Scientist: The surface in question is a mostly helical face of a GYD family protein, covered by an antibody Fv.

The target is: MAKYVVLLNWTEQGVRNVKDTVKRAAAARHAFEAFGVRMTDISWTLGQYDVVATLEAPDDEAATRAGLALGMQGNVRSTTLRAFTEKEMSAIISSLP

The starting antibody is: VH: QVQLVQSGAEVKKPGESVKVSCKASGYTFSSGNIHWVRQAPGQGLEWMGWIFPYDGKTQYNEKFKGRVTITADKSTSTAYMELSSLRSEDTAVYYCARIALFFDYWGQGTTVTVSS VL: DIQMTQSPSSLSASVGDRVTITCKASQNIEGFLAWYQQKPGKAPKLLISSFNILQSGVPSRFSGSGSGTDFTLTISSLQPEDFATYFCQQLGSKSWTFGQGTKVEIK

The predicted pose of the binder on its target:
Amino acid sequence: MAKYVVLLNWTEQGVRNVKDTVKRAAAARHAFEAFGVRMTDISWTLGQYDVVATLEAPDDEAATRAGLALGMQGNVRSTTLRAFTEKEMSAIISSLP
Amino acid sequence: QVQLVQSGAEVKKPGESVKVSCKASGYTFSSGNIHWVRQAPGQGLEWMGWIFPYDGKTQYNEKFKGRVTITADKSTSTAYMELSSLRSEDTAVYYCARIALFFDYWGQGTTVTVSS
Amino acid sequence: DIQMTQSPSSLSASVGDRVTITCKASQNIEGFLAWYQQKPGKAPKLLISSFNILQSGVPSRFSGSGSGTDFTLTISSLQPEDFATYFCQQLGSKSWTFGQGTKVEIK
């Protein structure tokens, strides 16, 4: 499973209907889990981003499909980062000359 | 190409169990959930559950009240659905499927007939 | 469980007709809805995901719309190959549920 950090901003529609945000997140978590994408953490944040979530997915395609499914709902705009765990980064570092 | 091939038809008596196999090929078996869906004759579709072969996590339809067990064997790329304490209303076609947000692949279906 | 109610349960229409099938969820499913086509003796086939996204190879005469709890599948100009049963399905909860199906017959 690969780790992803998803940075989210409300669209105009998403902020107009912000009272639904917790329910929207719960529905997304359930839908993604049925396709092998786990939302391991979510926070509603102050600052440049409105929501930050952590996903685990089997590959980039699965993570991308999850992000597109959210975006197509029209409530958020996402930027997805492929994240490396400490163990993964250690392995990458050990392969450097 | 992705392919799901199921075990053959089964005839069972009430109270027995059935175990249907689903052999997957054409993709990384551990990376996608396998769903089980059944359809009684002339009826609609009924979701039974899924397994994520990567870690064996499952989710079941509570309607079956613990009668269904879904397993996966990564070494053979095969998922299994076992339904116990069979009743006549369990007579159906049982499908395995790899269902995702933007694609689906279905097995050919396995007919299970429960009759006394 | 989230119940999915389809209407009508069956319909007959002529080639070229506009056909509309509706699906109502008992709770808000946030657009996590799919439509499937099933022909006799065959497994279901995904037509539309995320309530309005056509799958590859699905003719443009098929469309989906809706929001929250109320969703619609439309066939703009019915063709002979569209004879089938259509199912909606919600994916917005831990337990998936299907509508009871709508059988479409060509006159």

What does that face offer?

Colleague: A nonpolar patch of alanines around F35, bordered by charged residues such as R24, E33, R38 and R65. Target residues have no prefix, while H: and L: mark the antibody's heavy and light chains, each numbered sequentially. All structures and outcomes here are predictions, so experiments might show something different.

Scientist: Does H:F52→L undermine what the starting antibody does well?

Colleague: No, predicted binding improves, and this becomes the working design, which changes only when a design beats it. In CDR-H2, phenylalanine lies against M1 and G36. Leucine keeps only G36, while L:E30 gains K23. A smaller side chain may let the antibody settle better.

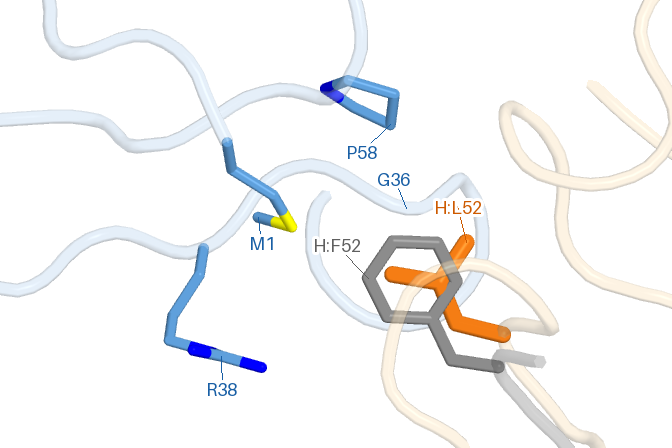
H:F52→L beside M1, G36, R38 and P58, with the old side chain gray, the new one orange and target residues blue. In every panel, a dashed line is a polar contact in that particular model; some don't hold up in repeat predictions, and the text doesn't count them.

Scientist: So if I introduce L:F32→R, does binding go down?

Colleague: Yes, it is predicted to drop sharply. This CDR-L1 ring covers A27, A28, A31 and Q73, and with arginine no reliable complex emerges. The alanines probably offer nothing to compensate for burying a charge.

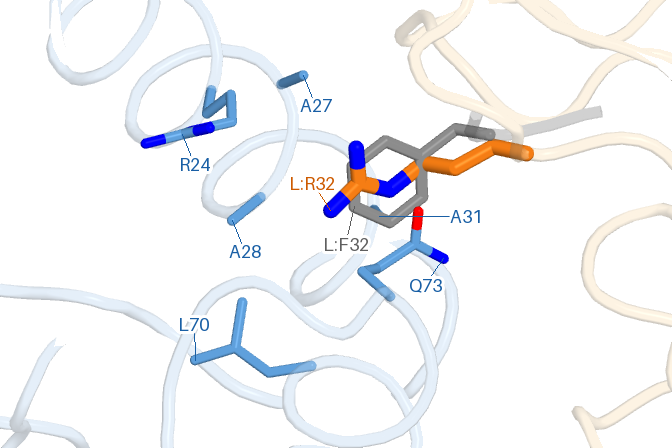
L:F32→R near A27, A28, A31 and Q73.

Scientist: After H:S31→E + L:F32→S, is binding going down?

Colleague: Yes, modelled binding falls steeply. H:S31 in CDR-H1 normally touches P58, but this design cannot be placed with confidence. Losing the ring over the alanines is a plausible cause, though the glutamate may contribute.

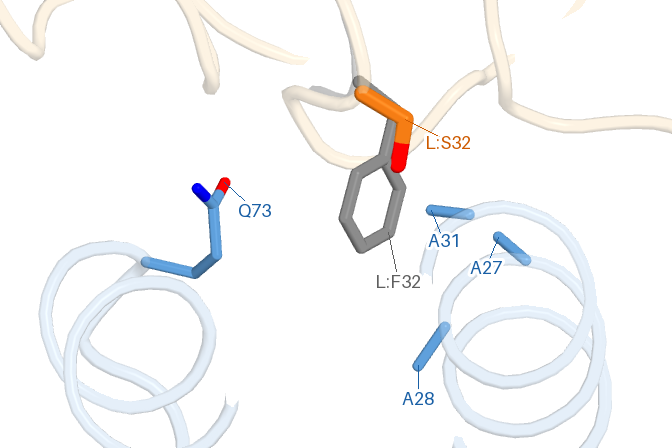
L:F32→S near A27, A28, A31 and Q73.

Scientist: What happens to binding when the antibody carries H:Y54→F?

Colleague: It is expected to stay level, so tyrosine remains. Removing the hydroxyl costs a hydrogen bond to the M1 backbone, but the ring still touches M1 and adds P58, perhaps an even trade.

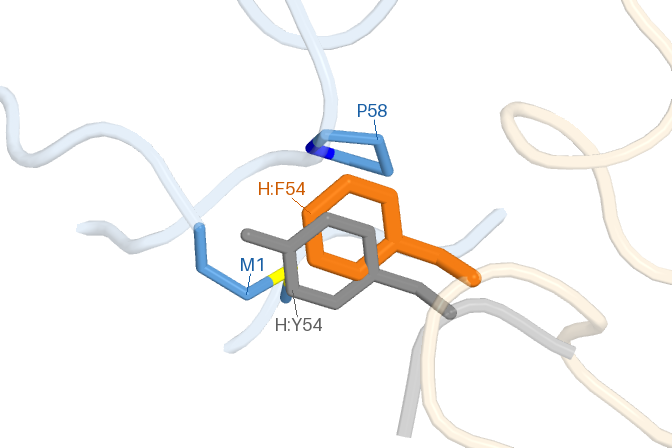
H:Y54→F beside M1 and P58.

Scientist: Give me a call on H:S31→K: keep, cut, or indifferent?

Colleague: Indifferent; predicted binding is flat, and serine stays. Lysine retains P58 and adds a salt bridge to D59, which may barely repay the cost of stripping water from both charges.

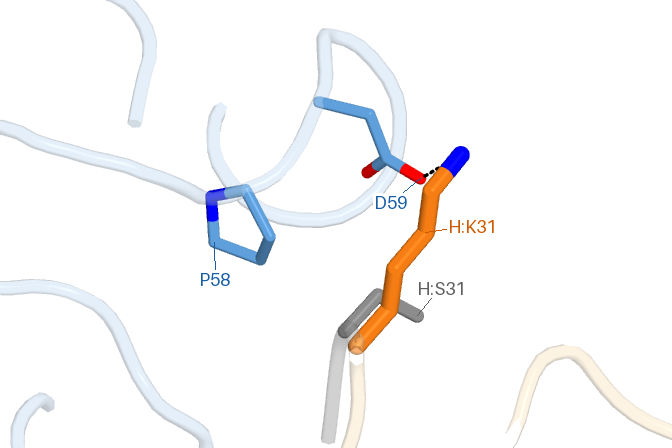
H:S31→K beside P58 and D59.

Scientist: Does H:A100→V + L:S93→Q undermine the working design?

Colleague: Yes, computed binding weakens. In CDR-H3, alanine grazes F35, and valine only grazes F35 and R65. In CDR-L3, glutamine hardly reaches H30, just like serine. Q73 gains a hydrogen bond from L:S50 but loses L:F32. These shifts don't clearly explain the decline.

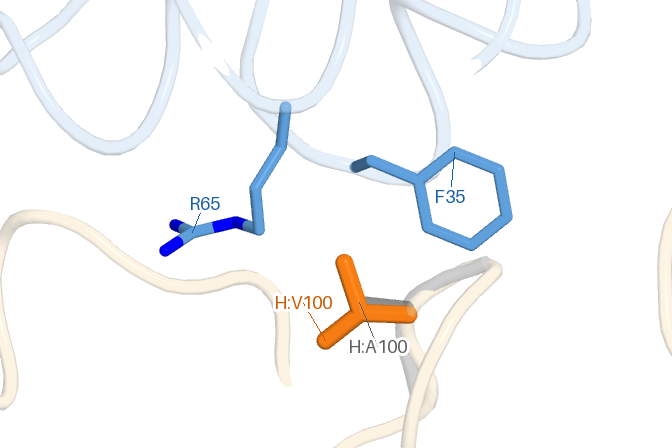
H:A100→V near F35 and R65.

Scientist: If I introduce H:S31→Y + H:I99→V, does binding go down?

Colleague: Yes, the predicted loss is large. Beforehand, serine touches P58 and the CDR-H3 isoleucine brushes A34 and F35. Afterwards there is no dependable pose, so contacts cannot tell us which mutation is responsible.

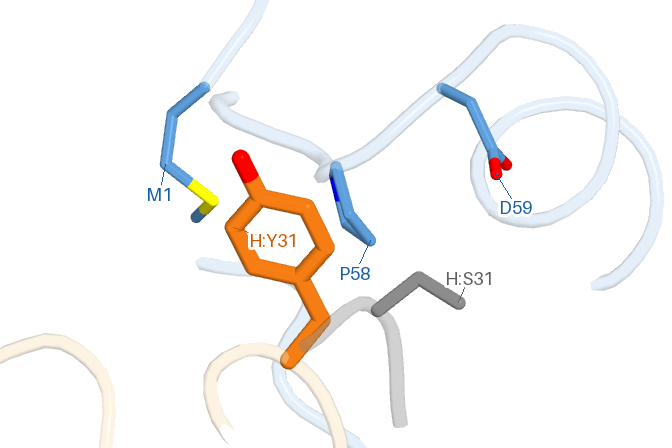
H:S31→Y near M1, P58 and D59.

Scientist: After L:E30→F, is binding going down?

Colleague: No, it is predicted to rise, and the mutation joins the working design. This CDR-L1 glutamate lies along K23, R24 and A27, close to the similarly charged D20. Phenylalanine rests against all four, and its backbone hydrogen-bonds to Q73. L:L91 also gains a backbone hydrogen bond with A31. Less repulsion and broader packing probably both help.

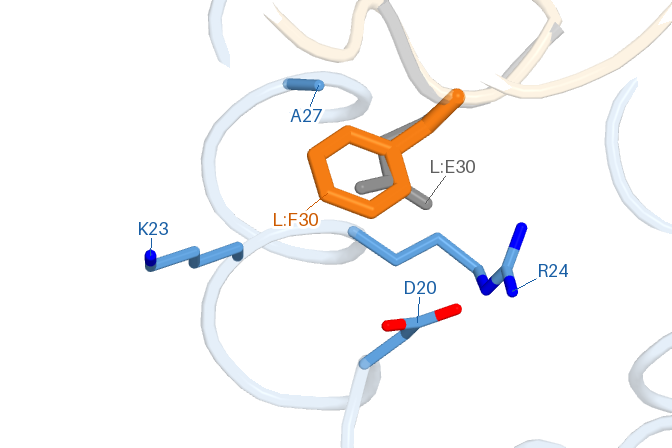
L:E30→F beside D20, K23, R24 and A27.

Scientist: What happens with L:L91→W?

Colleague: Modelled binding holds steady, so leucine stays. In CDR-L3, tryptophan keeps the F35 contact but exchanges the backbone hydrogen bond with A31 for packing against it. The extra bulk apparently brings no net benefit.

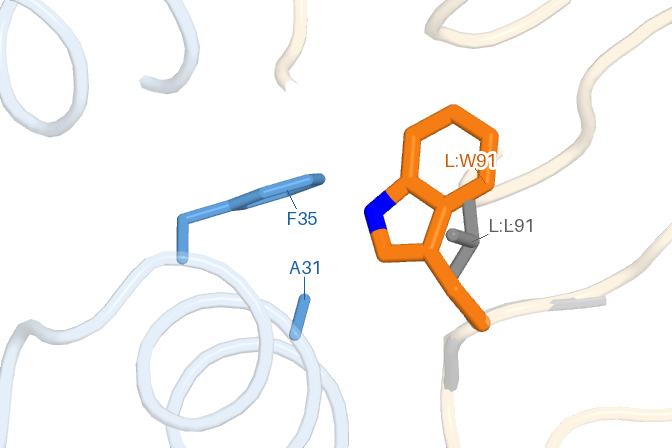
L:L91→W beside A31 and F35.

Scientist: Your call on H:N33→L + L:F30→H: keep, cut, or indifferent?

Colleague: Cut; predicted binding is far worse, with no trustworthy placement. H:N33 hydrogen-bonds to the backbone of E33, A34 and G36, which a leucine side chain cannot do. Histidine also offers less nonpolar surface to the stretch from D20 to A27. Either change could matter.

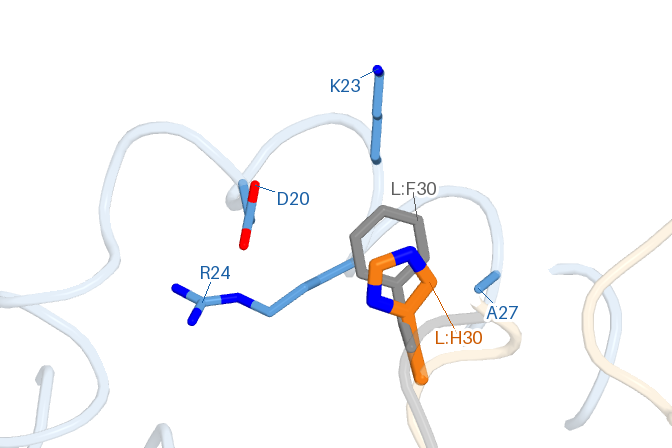
L:F30→H near D20, K23, R24 and A27.

Scientist: Does L:K94→R undermine the working design?

Colleague: No, it keeps pace in the predictions, and lysine remains. Arginine loosens this CDR-L3 position's contact with H30, while H:Y54 picks up P58. Neither side chain forms a salt bridge here.

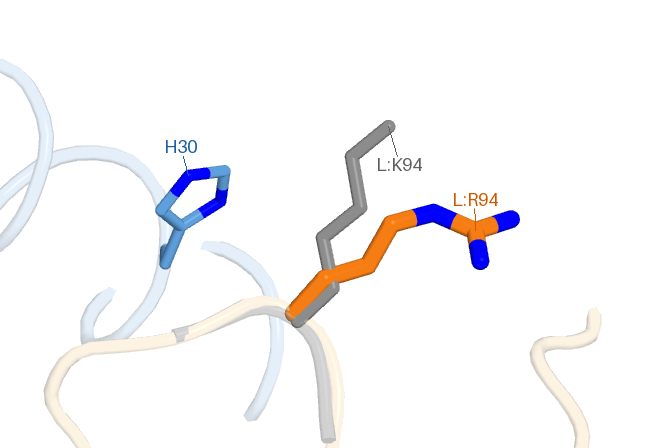
L:K94→R beside the target's H30.

Scientist: So if I introduce H:G32→F + L:F32→W, does binding go down?

Colleague: No, computed binding goes up, and both carry forward. The CDR-H1 glycine has no consistent contact, whereas phenylalanine leans on R65. Tryptophan keeps A27, A28, A31 and Q73 and extends to the target's F32 and A69. Meanwhile, H:S31 trades P58 for a hydrogen bond to D59, and H:L52 and H:Y54 reach P58. R65 loses both its packing with H:F103 and its proximity to the positive H:R98. Both larger side chains plausibly fill spare room, but their contributions cannot be separated.

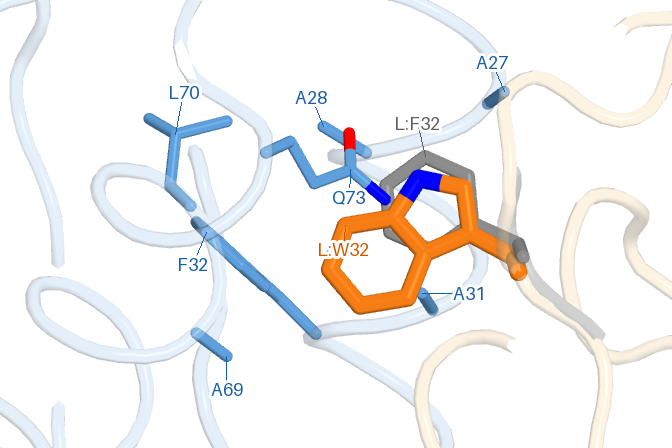
L:F32→W among the target's A27, A28, A31, F32, A69 and Q73.

Scientist: After L:F30→L, is binding going down?

Colleague: Yes, it is predicted to fall. Leucine holds K23, R24 and A27 but loses D20 and the backbone hydrogen bond to Q73. That suggests the ring's reach matters, beyond simply being nonpolar.

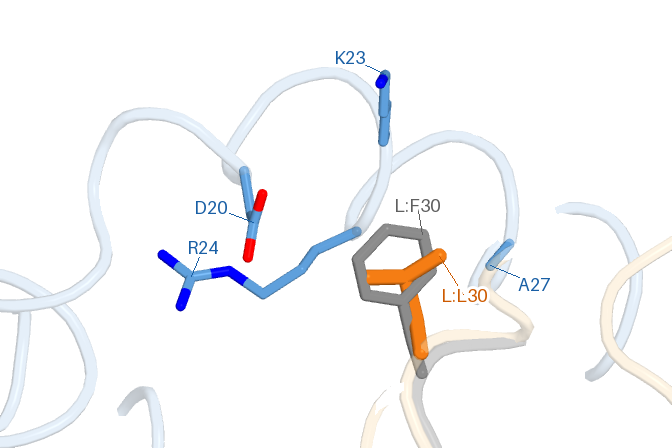
L:F30→L near D20, K23, R24 and A27.

Scientist: What happens when the antibody carries H:I99→L + L:F30→N?

Colleague: Modelled binding deteriorates badly. Leucine sits more firmly against A34 and F35, but asparagine gives up D20 and K23. H:W50 also loses E33 and A34, and H:F102 loses A69. The missing ring is a likely contributor, though leucine may disturb its neighbours too.

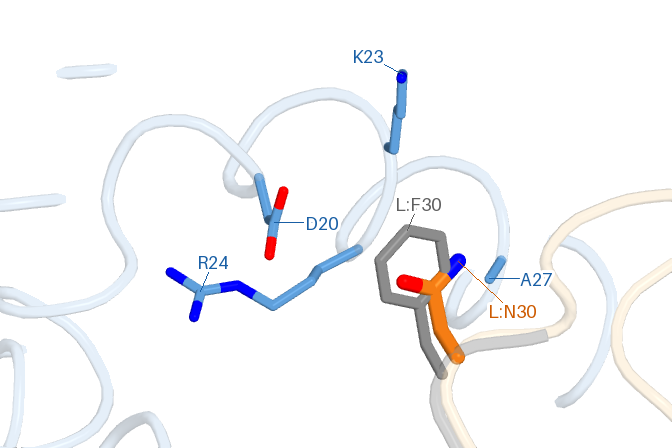
L:F30→N near D20, K23, R24 and A27.

Scientist: Keep, cut, or indifferent on H:A100→Y + L:W32→Y?

Colleague: Cut; predicted binding worsens. H:Y100 gains packing on F35 and R65, but L:Y32 misses the target's F32 and A69, and H:F102 also lets go of A69. The new contacts may not make up for tryptophan's coverage, or the added heavy-chain bulk may itself be costly.

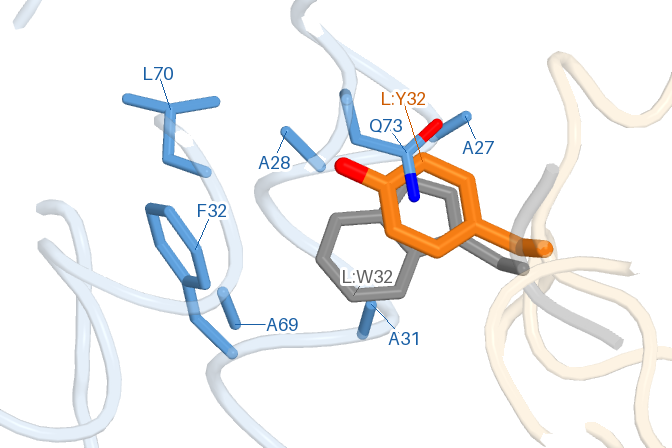
L:W32→Y near the target's A27, A28, A31, F32, A69 and Q73.

Scientist: Does H:I99→V + L:W96→L undermine what the working design does well?

Colleague: No, it is predicted to build on it, and both are adopted. Valine settles against F35, which isoleucine only skims. In CDR-L3, leucine keeps A34 but gives up F35. L:L91 gains packing on A31 and A34, while H:N33 and H:W50 stop packing on A34, and P58 exchanges H:L52 for H:S31. Smaller side chains may fit this central patch better as a pair. Valine's presence here also casts suspicion on H:S31→Y in the earlier pairing, although the surroundings differ.

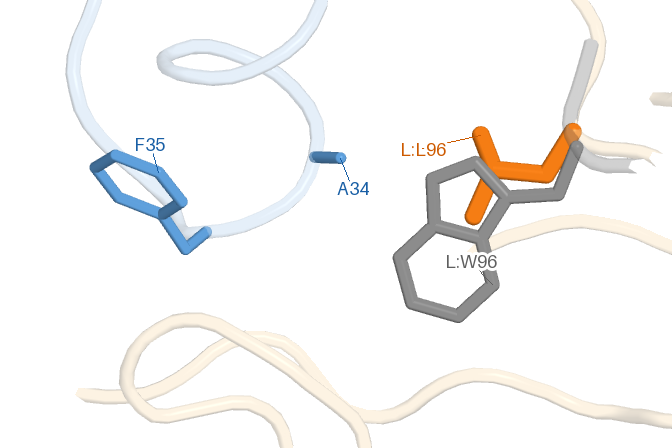
L:W96→L beside A34 and F35.

Scientist: If I introduce L:K94→G, does binding go down?

Colleague: No, it is expected to hold steady, and lysine stays. Removing the side chain leaves only a faint touch on H30, suggesting that this contact contributes little.

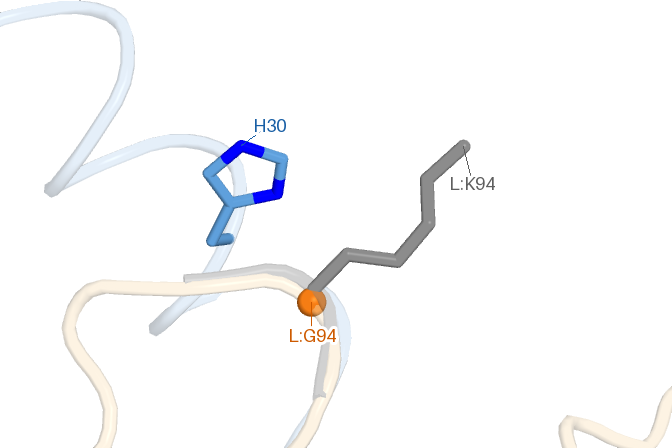
L:K94→G beside the target's H30.

Scientist: After H:L52→W + L:K94→N, is binding going down?

Colleague: Yes, computed binding declines. Tryptophan extends from M1 to G36 and R38, while asparagine scarcely meets H30. H:W50 regains A34 as L:L96 loses it, H:Y54 hydrogen-bonds to the M1 backbone, and L:L91 reaches F35. Given the tolerance at L:K94, bulk at H:52 is the likelier cause, despite the added contacts.

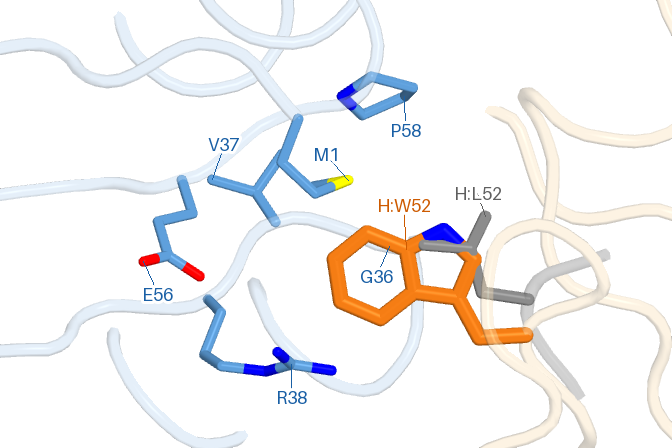
H:L52→W near M1, G36, R38 and P58.

Scientist: Which design comes out best overall?

Colleague: The one carrying H:G32→F + H:F52→L + H:I99→V + L:E30→F + L:F32→W + L:W96→L. It is predicted to bind far better than the start, with a confidently modelled interface.

Its sequence is: VH: QVQLVQSGAEVKKPGESVKVSCKASGYTFSSFNIHWVRQAPGQGLEWMGWILPYDGKTQYNEKFKGRVTITADKSTSTAYMELSSLRSEDTAVYYCARVALFFDYWGQGTTVTVSS VL: DIQMTQSPSSLSASVGDRVTITCKASQNIFGWLAWYQQKPGKAPKLLISSFNILQSGVPSRFSGSGSGTDFTLTISSLQPEDFATYFCQQLGSKSLTFGQGTKVEIK

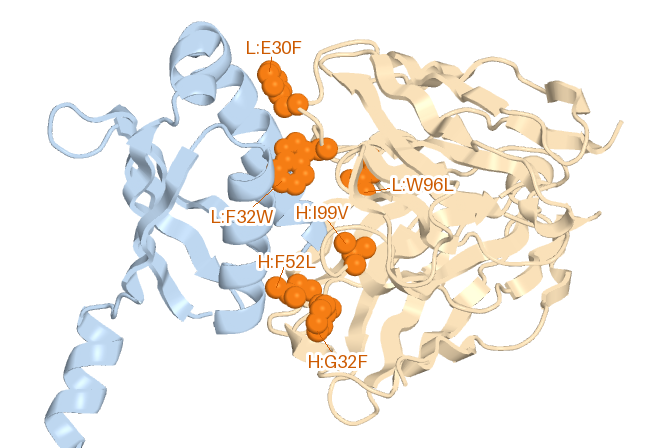
The final complex, with the target pale blue, the antibody pale orange and side chains that differ from the start as orange spheres.

Scientist: So what does this target want from a binder?

Colleague: The predictions favor broad aromatic side chains in CDR-L1: phenylalanine at L:30 along D20, K23, R24 and A27, and tryptophan at L:32 over the alanines. The tryptophan's gain comes jointly with H:F32 against R65.

Around A34 and F35, they favor modest aliphatic side chains, with H:V99 and L:L96 together, alongside H:L101 and L:L91. Leucine also suits H:52, near M1. The best design retains polar anchors as well: H:N33 and H:H35 hydrogen-bond to the target's backbone, and H:D55 pairs with R38.

They argue against arginine at L:32 and against giving up either CDR-L1 ring. More tentatively, since the evidence comes from paired mutations, they discourage replacing H:N33, enlarging H:A100 or putting tryptophan at H:52. A salt bridge to D59 or adjustments near the target's H30 bring no predicted gain.